The starting design is a 65-residue minibinder with four strands and a helix, directed at a UDP N-acetylglucosamine O-acyltransferase C-terminal domain-containing protein from a Gammaproteobacteria bacterium.

Target sequence: MAHDCVLGDDVVMANFASLAGHVRVGSHVTMAGFSGAHQFCRIGDYGFVGIYAGITRDVPPYVLVAGQPPRPRGVNVIGLRRHGFTPPQRANIERAYRTLYRKELSRAEATEIIAEAAREQPELTPMTEFLAESGRGLLR

Starting design: SIRIYEVTRGNYRLEVIEEELENGTVIYFFTYEDKVFGYPDKDPLDSPTTLEEILDEIVEYLKDN

A model of the two together, with the target as the first chain:
């Protein structure tokens, strides 16, 4: 792990998973074997970075990324269920994921929609806060 | 150690990538068609049924989605 990294609680770092400098890792994140994060990347709460995936952009909360090159593959549904997110909460999170990645909206447009939903769906607040802060740009 | 194998639960056949860490944690990555699932099992020595529980959860999800 390089210098000045910040990790939340309950982070799993598998063998040879590595963080460059100034990486921020949320709580309940899994970094699978030989995965990595480039300098200044952020990985939001409940993120999952698959085996051999080297990310160079930010991974929002709840998102599973995998492959070479890594791509968003959906929401970390098993992790959410296992951490007590209810079926409606998980459905709301999956809808927010689709808003961000599947509707051909700009980041600003998607962020506004997700932030409005978060007023009644507080499980979306981590995503809203993540999207409001500057970073490496979103992994796509 | 890394193992790659298939598992069948009901009518669903999934590819599994299993990573066992030195501290005993096992990370599972499942693929079914274009859908993927991941889970770190931090207490695998007490849980031969944990893989079965995860598979049941995945199958339930696939039936609904």
């Amino acid at each position: 792990m390089a210098h000045d990294c910040v990790l939340g609680d309950d982070v799993v770092m598998a063998n040879f998973a590595s963080l460059a400098g100034h990486v921020r890792v949320g709580s309940h994140v899994t970094m699978a074997g030989f995965s990595g994060a480039h300098q200044f990347c952020r990985i939001g709460d409940y993120g999952f970075v698959g085996i051999y995936a080297g990310i160079t952009r930010d991974v929002p909360p709840y998102v599973l990324v995998a492959g070479q090159p890594p791509r968003p593959r959906g929401v970390n549904v098993i992790g959410l269920r296992r951490h007590g997110f209810t079926p409606p909460q998980r459905a709301n999170i999956e809808r927010a994921y689709r808003t961000l990645y599947r509707k051909e909206l700009s980041r600003a447009e998607a962020t506004e929609i997700i932030a409005e939903a978060a007023r009644e769906q507080p499980e979306l607040t981590p995503m809203t806060e993540f999207l409001a802060e500057s970073g490496r740009g979103l992994l796509r | 150690s890394i193992r790659i194998y298939e598992v069948t639960r009901g009518n669903y056949r999934l590819e599994v990538i299993e990573e066992e860490l030195e501290n005993g944690t096992v990370i599972y990555f499942f693929t079914y068609e274009d859908k993927v699932f991941g889970y770190p099992d931090k207490d695998p020595l007490d849980s031969p049924t944990t893989l079965e529980e995860i598979l049941d959860e995945i199958v339930e999800y696939l039936k609904d989605n």

None of these binders has been made or assayed, and all structures and outcomes are computed predictions.

The binder's strands lie across a largely nonpolar set of target loops. Binder I2, I17 and E19 gather around target I51, and binder I27 rests against target V12, T30 and F48. Binder F37, Y39, I58 and Y61 cover V77 and I78 on a target helix. On the same helix, target R81 and R82 form salt bridges with binder E53, E57 and E60. All edits are to the binder, and each mutant is built on and compared with the best design so far.

## Mutant 1: K42V/E53R

Binder K42, in a loop, forms a salt bridge with target D10 and lies against V12. Binder E53, on the helix, pairs with target R82. The calculation strongly disfavors the mutant and cannot place it reliably on the target. Both ion pairs are removed, and the new arginine would face another positive charge. Repulsion is plausible, but the two edits cannot be separated.

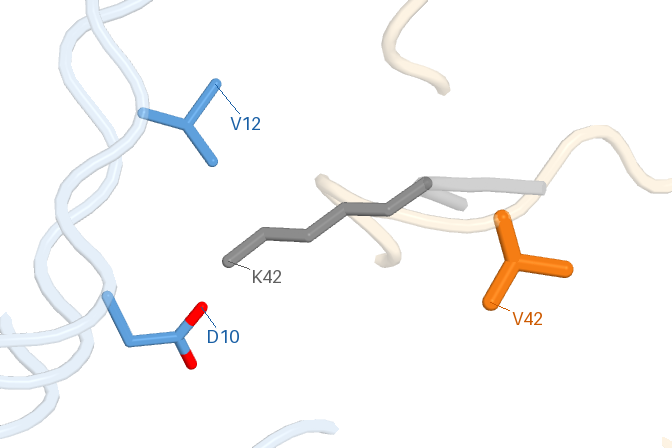
K42V is laid onto the earlier design's pose beside target D10 and V12, with the old side chain gray, the new one orange and target residues blue. Here and below, any dashes link polar atoms that lie close in one sampled model; only those that persist from model to model count as bonds in the text.

## Mutant 2: I17F/E19I

Both positions are on the second strand and contact target I51. Binder E19 also meets target A32 and hydrogen-bonds to the backbone of G33. This pair is heavily disfavored, and no dependable pose emerges. An isoleucine side chain cannot make the hydrogen bond, and a phenyl ring may be too bulky beside target I51.

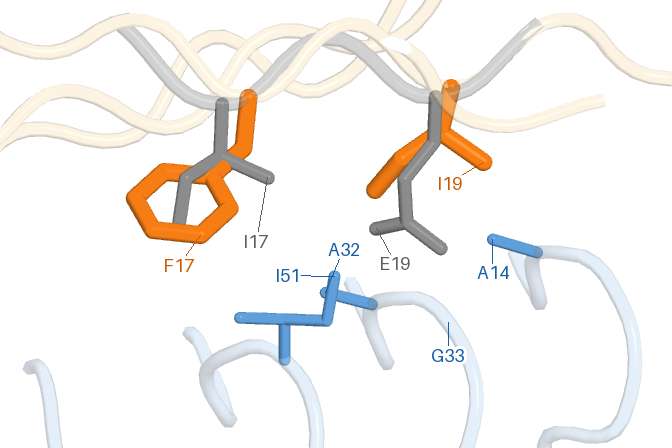
I17F and E19I are shown with target A14, A32, G33 and I51.

## Mutant 3: I17V/E19T

The same two neighbors of target I51 are now shortened. The calculation disfavors the result. Binder V17 only grazes target I51, and T19 makes faint contact with A14 and I51 without bonding to G33. Elsewhere, binder I27 gains target A14 and binder F29 loses target L64. The shorter side chains probably lack the reach to hold these loops.

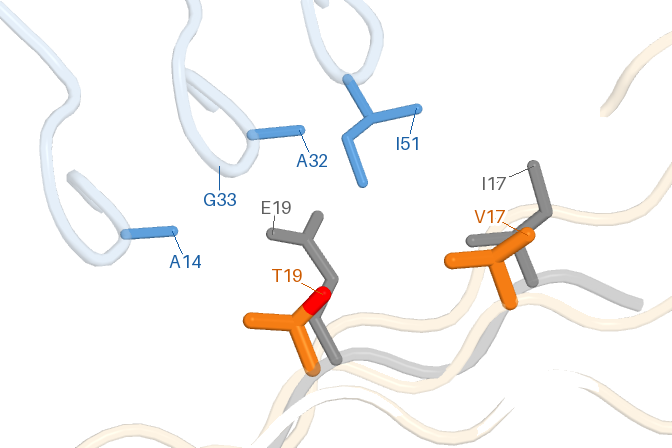
I17V and E19T are shown with target A14, A32, G33 and I51.

## Mutant 4: Y28Q/V36T

Binder Y28, on the third strand, brushes target F48, while V36, on the fourth, sits against target L64 and R73. The mutant is strongly disfavored by the calculation, which leaves its position uncertain. Threonine keeps the shape of valine but would bring a hydroxyl to a nonpolar contact. Losing the aromatic ring at position 28 could also unsettle the binder's sheet.

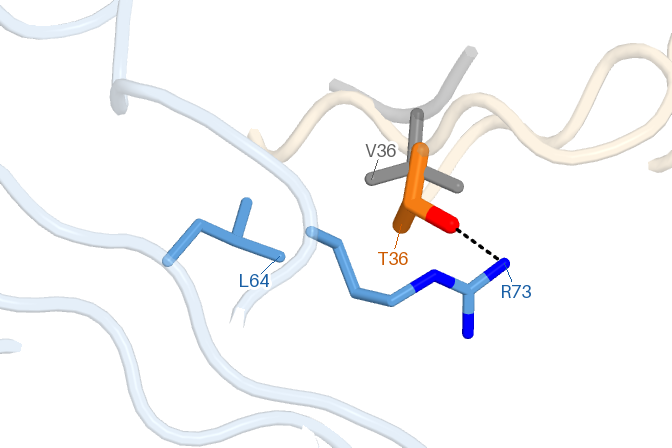
V36T is shown with target L64 and R73.

## Mutant 5: P40T/E57D

Binder P40, on the fourth strand, contacts target V12 and T30. Binder E57, on the helix, lies along target R81 and forms a salt bridge with R82. The calculation favors this mutant, which becomes the best design so far, and both edits are carried forward.

Binder T40 keeps the V12 contact and hydrogen-bonds to target T30, while D57 pairs with both arginines. Binder I54 now meets target I78 and R82, and binder E53 trades its R82 salt bridge for a backbone hydrogen bond. Binder F29 loses target F48 and L64. The shorter acid may let the helices sit closer, and threonine supplies a hydroxyl that proline lacks, but neither edit can be credited alone.

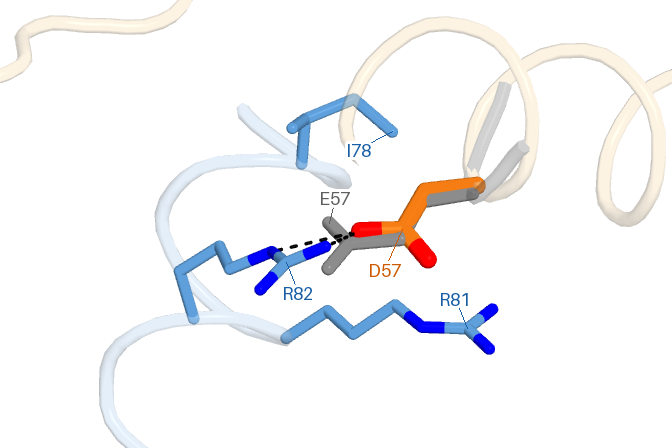
E57D is shown with target I78, R81 and R82.

## Mutant 6: L21H/I58V

Binder L21, on the second strand, rests on target A14, and I58, on the helix, meets target I78. The pair is disfavored by the calculation. H21 keeps A14 and adds a backbone hydrogen bond with target N15, and V58 still reaches I78. Binder I27 and F29 gain contacts with target A32 and L64, respectively. However, binder T40 loses its hydrogen bond to target T30, I27 leaves target V12, and E19 leaves target A32. The new bond apparently does not repay this rearrangement.

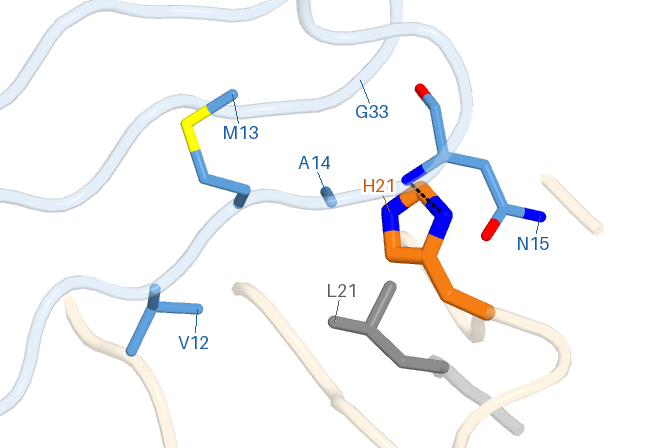
L21H is shown with target V12, M13, A14, N15 and G33.

## Mutant 7: F29Q/F37P

Binder F29, on the third strand, contacts target A66, and F37, on the fourth, covers target V77 and I78. The calculation disfavors this mutant by a wide margin. Q29 hydrogen-bonds to the backbone of target I51, but P37 only skims L64 and I78, and binder I54 loses target I78 and R82. Proline is the likelier culprit, since it removes a large nonpolar surface and fits poorly within a strand.

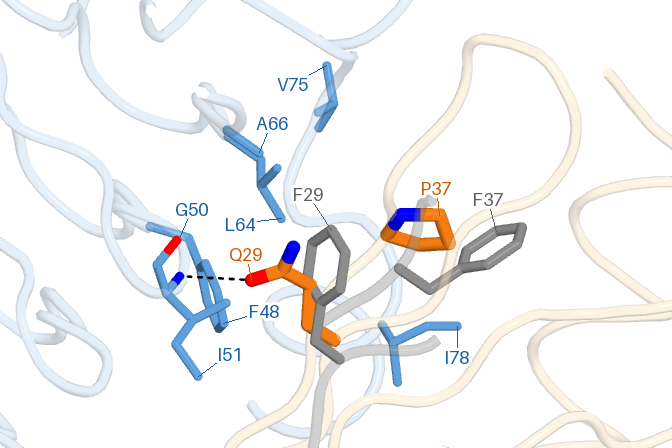
F29Q and F37P are shown with target F48, G50, I51, L64, A66, V75 and I78.

## Mutant 8: I27M/E60K

Binder I27, on the third strand, sits among target V12, T30 and F48. Binder E60, on the helix, forms a salt bridge with target R81. The mutant is strongly disfavored, with no trustworthy placement on the target. Lysine would put a like charge beside R81, and flexible methionine may fill the nonpolar site less well than branched isoleucine.

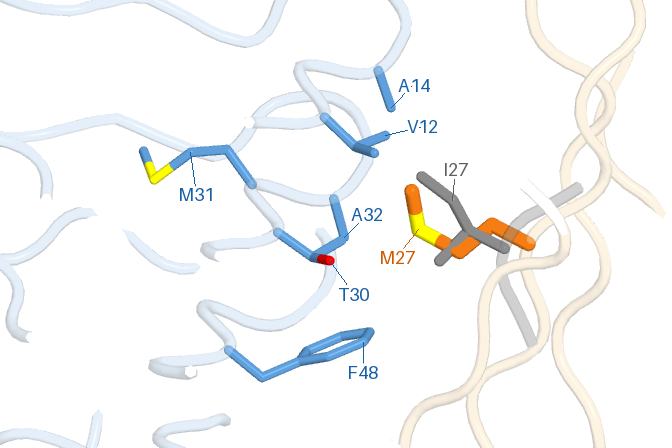
I27M is shown with target V12, A14, T30, M31, A32 and F48.

## Mutant 9: L21M/I58L

The binder's contacts with target A14 and I78 are varied again, this time with nonpolar replacements of similar size. The calculation disfavors them. M21 reaches target V12 as well as A14, and L58 retains I78. Binder T49 gains a hydrogen bond to target R82, but E53 loses its own, and I54 comes away from target I78 and R82. The branching of isoleucine at position 58 may help seat the helix, although the edit at 21 could contribute.

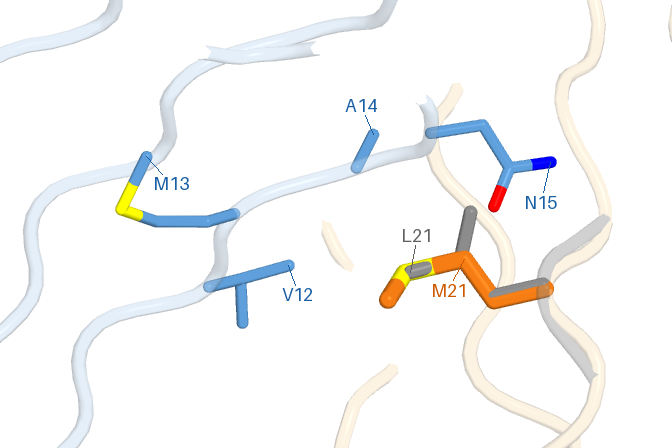
L21M is shown with target V12, M13, A14 and N15.

## Mutant 10: G38S/K42Y

Binder G38, on the fourth strand, lies in light contact with target F48, L64, N76, I78 and G79. Binder K42 touches target D10 and V12 and pairs with the aspartate. This combination is disfavored by the calculation. S38 meets target F48 and hydrogen-bonds to N76, while Y42 contacts target D10, V12 and H83 without a salt bridge. Binder I54 again loses target I78 and R82. Even a small side chain at the enclosed position 38 may wedge the surfaces apart.

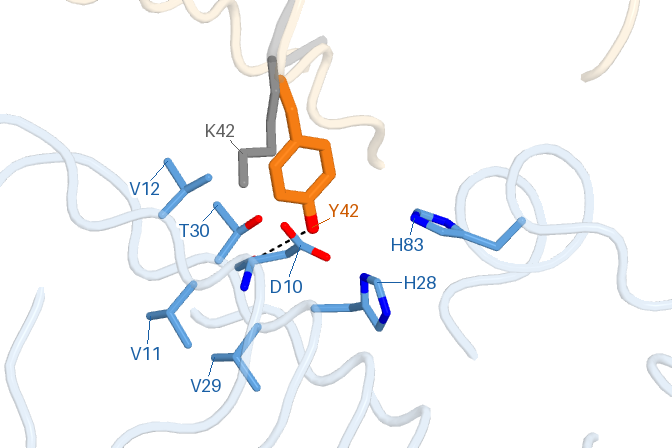
K42Y is shown with target D10, V11, V12, H28, V29, T30 and H83.

## Mutant 11: I27A/E60G

These edits strip back the side chain that meets target V12, T30 and F48 and remove the one that pairs with target R81. The calculation strongly disfavors the mutant. Neither new residue holds a lasting contact. Binder E19 also slips off target A32 and I51, and I54 off target I78, despite a few gains elsewhere. Alanine probably leaves a gap, while glycine gives up the charge and tends to destabilize a helix.

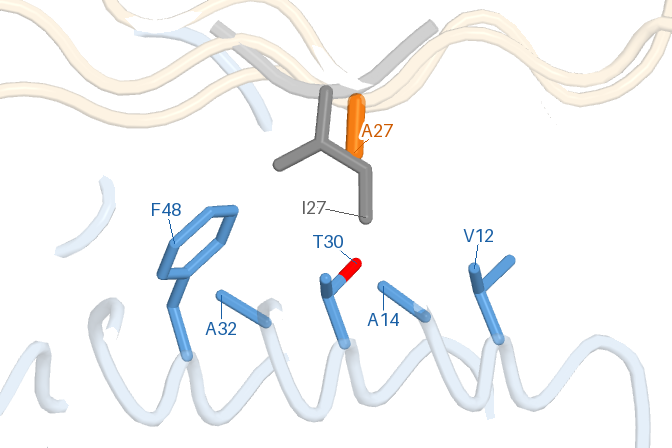
I27A is shown with target V12, A14, T30, A32 and F48.

## Mutant 12: E19N/E60M

Binder E19 contacts target A32 and I51 and bonds to the G33 backbone, and binder E60 pairs with target R81. Replacing both acids with neutral residues is disfavored. N19 preserves the hydrogen bond but loses the other contacts, and M60 hardly reaches R81. Binder I2 and I27 gain target F34 and A32, respectively. The missing salt bridge may explain the result, as may the loss of glutamate's reach and charge at position 19.

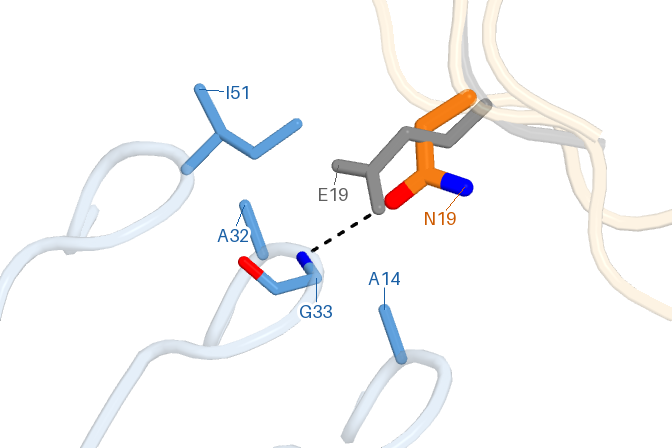
E19N is shown with target A14, A32, G33 and I51.

## Mutant 13: S1M/K42L

The binder's N-terminal S1 has no persistent partner, while K42 contacts target V12 and pairs with D10. The calculation is indifferent to this mutant, and the edits are not kept. M1 grazes target N15, and L42 stays against target D10 and V12 without the salt bridge. That ion pair therefore seems dispensable, which points toward E53R and G38S as the more likely liabilities in mutants 1 and 10.

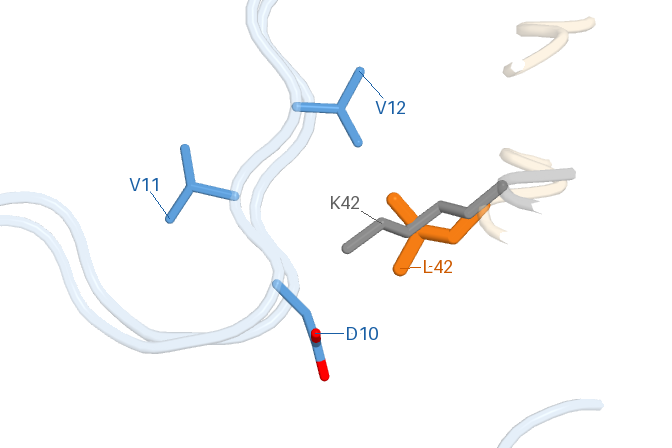
K42L is shown with target D10, V11 and V12.

## Mutant 14: I2T/F37M

Binder I2, on the first strand, contacts target I51, and F37 covers target V77 and I78. The mutant is sharply disfavored by the calculation. The binder adopts a different pose, in which T2 has no stable partner and M37 only skims target V77 and I78. Weakening two separate nonpolar anchors together probably costs the binder its original seat.

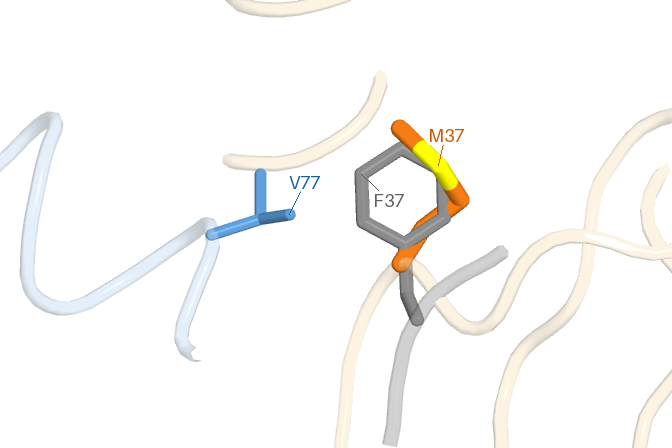
F37M is shown with target V77, with the old binder laid onto the new pose.

## Mutant 15: F29E/T50I

Binder F29 contacts target A66, whereas T50, on the helix, has no regular contact with the target. This mutant is favored by the calculation and becomes the best design so far, so both edits are carried forward.

E29 hydrogen-bonds to the backbone of target I51, and I50 lightly touches target R82. Binder E19 exchanges its contacts with target A32 and I51 for a further backbone hydrogen bond, to target N15. Binder I27 gains target A32, and E53 recovers its salt bridge with target R82. A polar partner for the target's loop backbone may be worth more than the phenyl ring, though T50I could share the credit. Glutamine at 29 also bonds to the I51 backbone in mutant 7, which supports F37P as the main problem there.

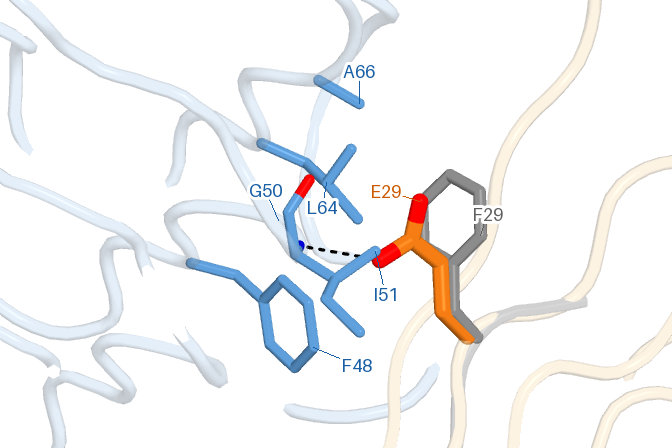
F29E is shown with target F48, G50, I51, L64 and A66.

## Mutant 16: Y28W/L62I

Binder Y28 has only marginal contact with target F48, and L62, on the helix, has no consistent partner. The mutant is neither favored nor disfavored, and it is set aside. W28 is just as marginal, and I62 stays off the interface. Binder I2 gains target F34, while E19 loses its bond to target N15. Both edits preserve the character of peripheral residues, which likely explains the lack of effect.

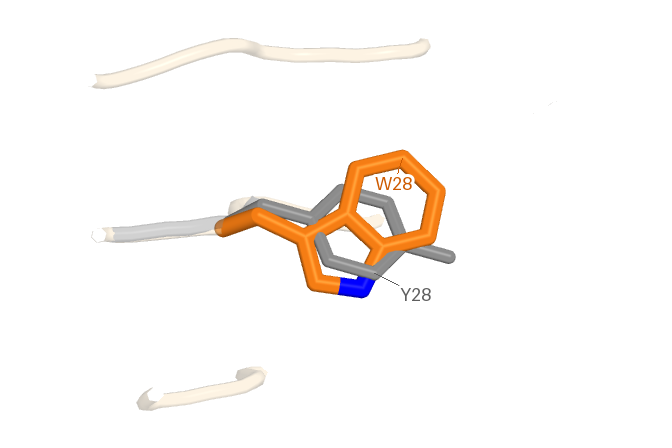
Y28W is shown, with no target residue close enough to be drawn.

## Mutant 17: E22S/Y28W

Binder E22 is a loop residue without a sustained target contact, and Y28 again starts at the fringe of target F48. The calculation shows no clear preference, leaving the best design so far in place. S22 finds no partner, W28 still only brushes F48, and binder I2 again gains target F34. Position 28 appears to accept either aromatic ring.

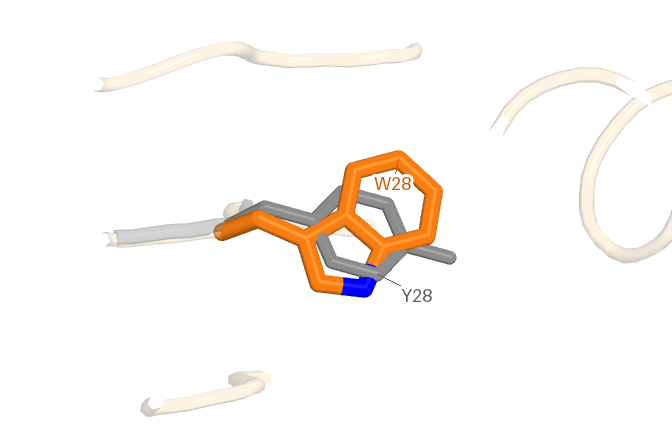
Y28W is shown without target residues, as none lies near enough.

## Mutant 18: N11G/K35F

Neither binder N11, in a loop, nor K35, on the fourth strand, engages the target consistently. The calculation rates the mutant about level with the best design so far, and it is not retained. G11 and F35 also stay off the interface, so the added nonpolar surface apparently has nothing on the target to cover.

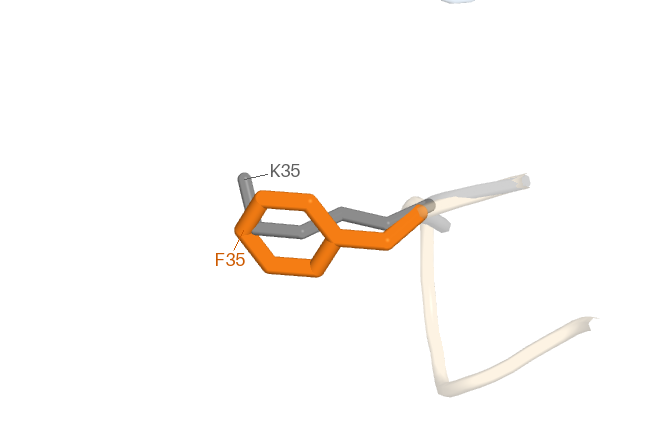
K35F is shown, with no target residue in drawing range.

## Final design and target preferences

The best design overall is mutant 15, which differs from the start by F29E/P40T/T50I/E57D. The calculation strongly favors it over the starting design and predicts its interface with confidence.

Final design: SIRIYEVTRGNYRLEVIEEELENGTVIYEFTYEDKVFGYTDKDPLDSPTILEEILDDIVEYLKDN

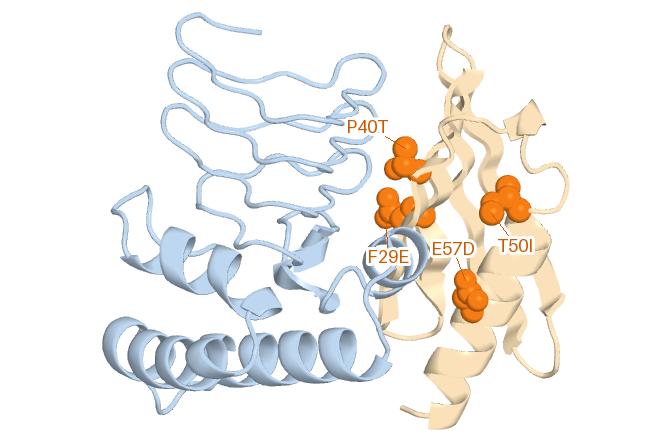
The whole final complex is shown with the target pale blue, the binder pale orange and the side chains that differ from the start as orange spheres.

The edits all come in pairs, so preferences at single positions are inferences. The predictions favor a well-fitted nonpolar core: binder I2 and I17 at target I51, L21 at target A14, and I27 among target V12, T30, A32 and F48. Binder V36 serves target L64, while F37, Y39, I54, I58 and Y61 cover the target helix around V77 and I78. Glycine appears to suit the tight space at binder position 38.

Around that core, the predictions favor polar side chains that reach specific partners. Binder E19 and E29 bond to the target's loop backbone, T40 to target T30, and Y61 to target E94. Acids at binder positions 53, 57 and 60 match target R81 and R82. Binder positions 1, 11, 22, 35 and 62 tolerate the edits tried, position 28 accepts tryptophan, and position 42 accepts leucine.

The predictions argue against positive charge facing the target arginines, loss of the acid at binder position 60, replacement of glutamate at 19, and shrinking or reshaping the nonpolar anchors, especially I27 and F37. An added hydrogen bond does not appear to help when it comes at the expense of the surrounding fit.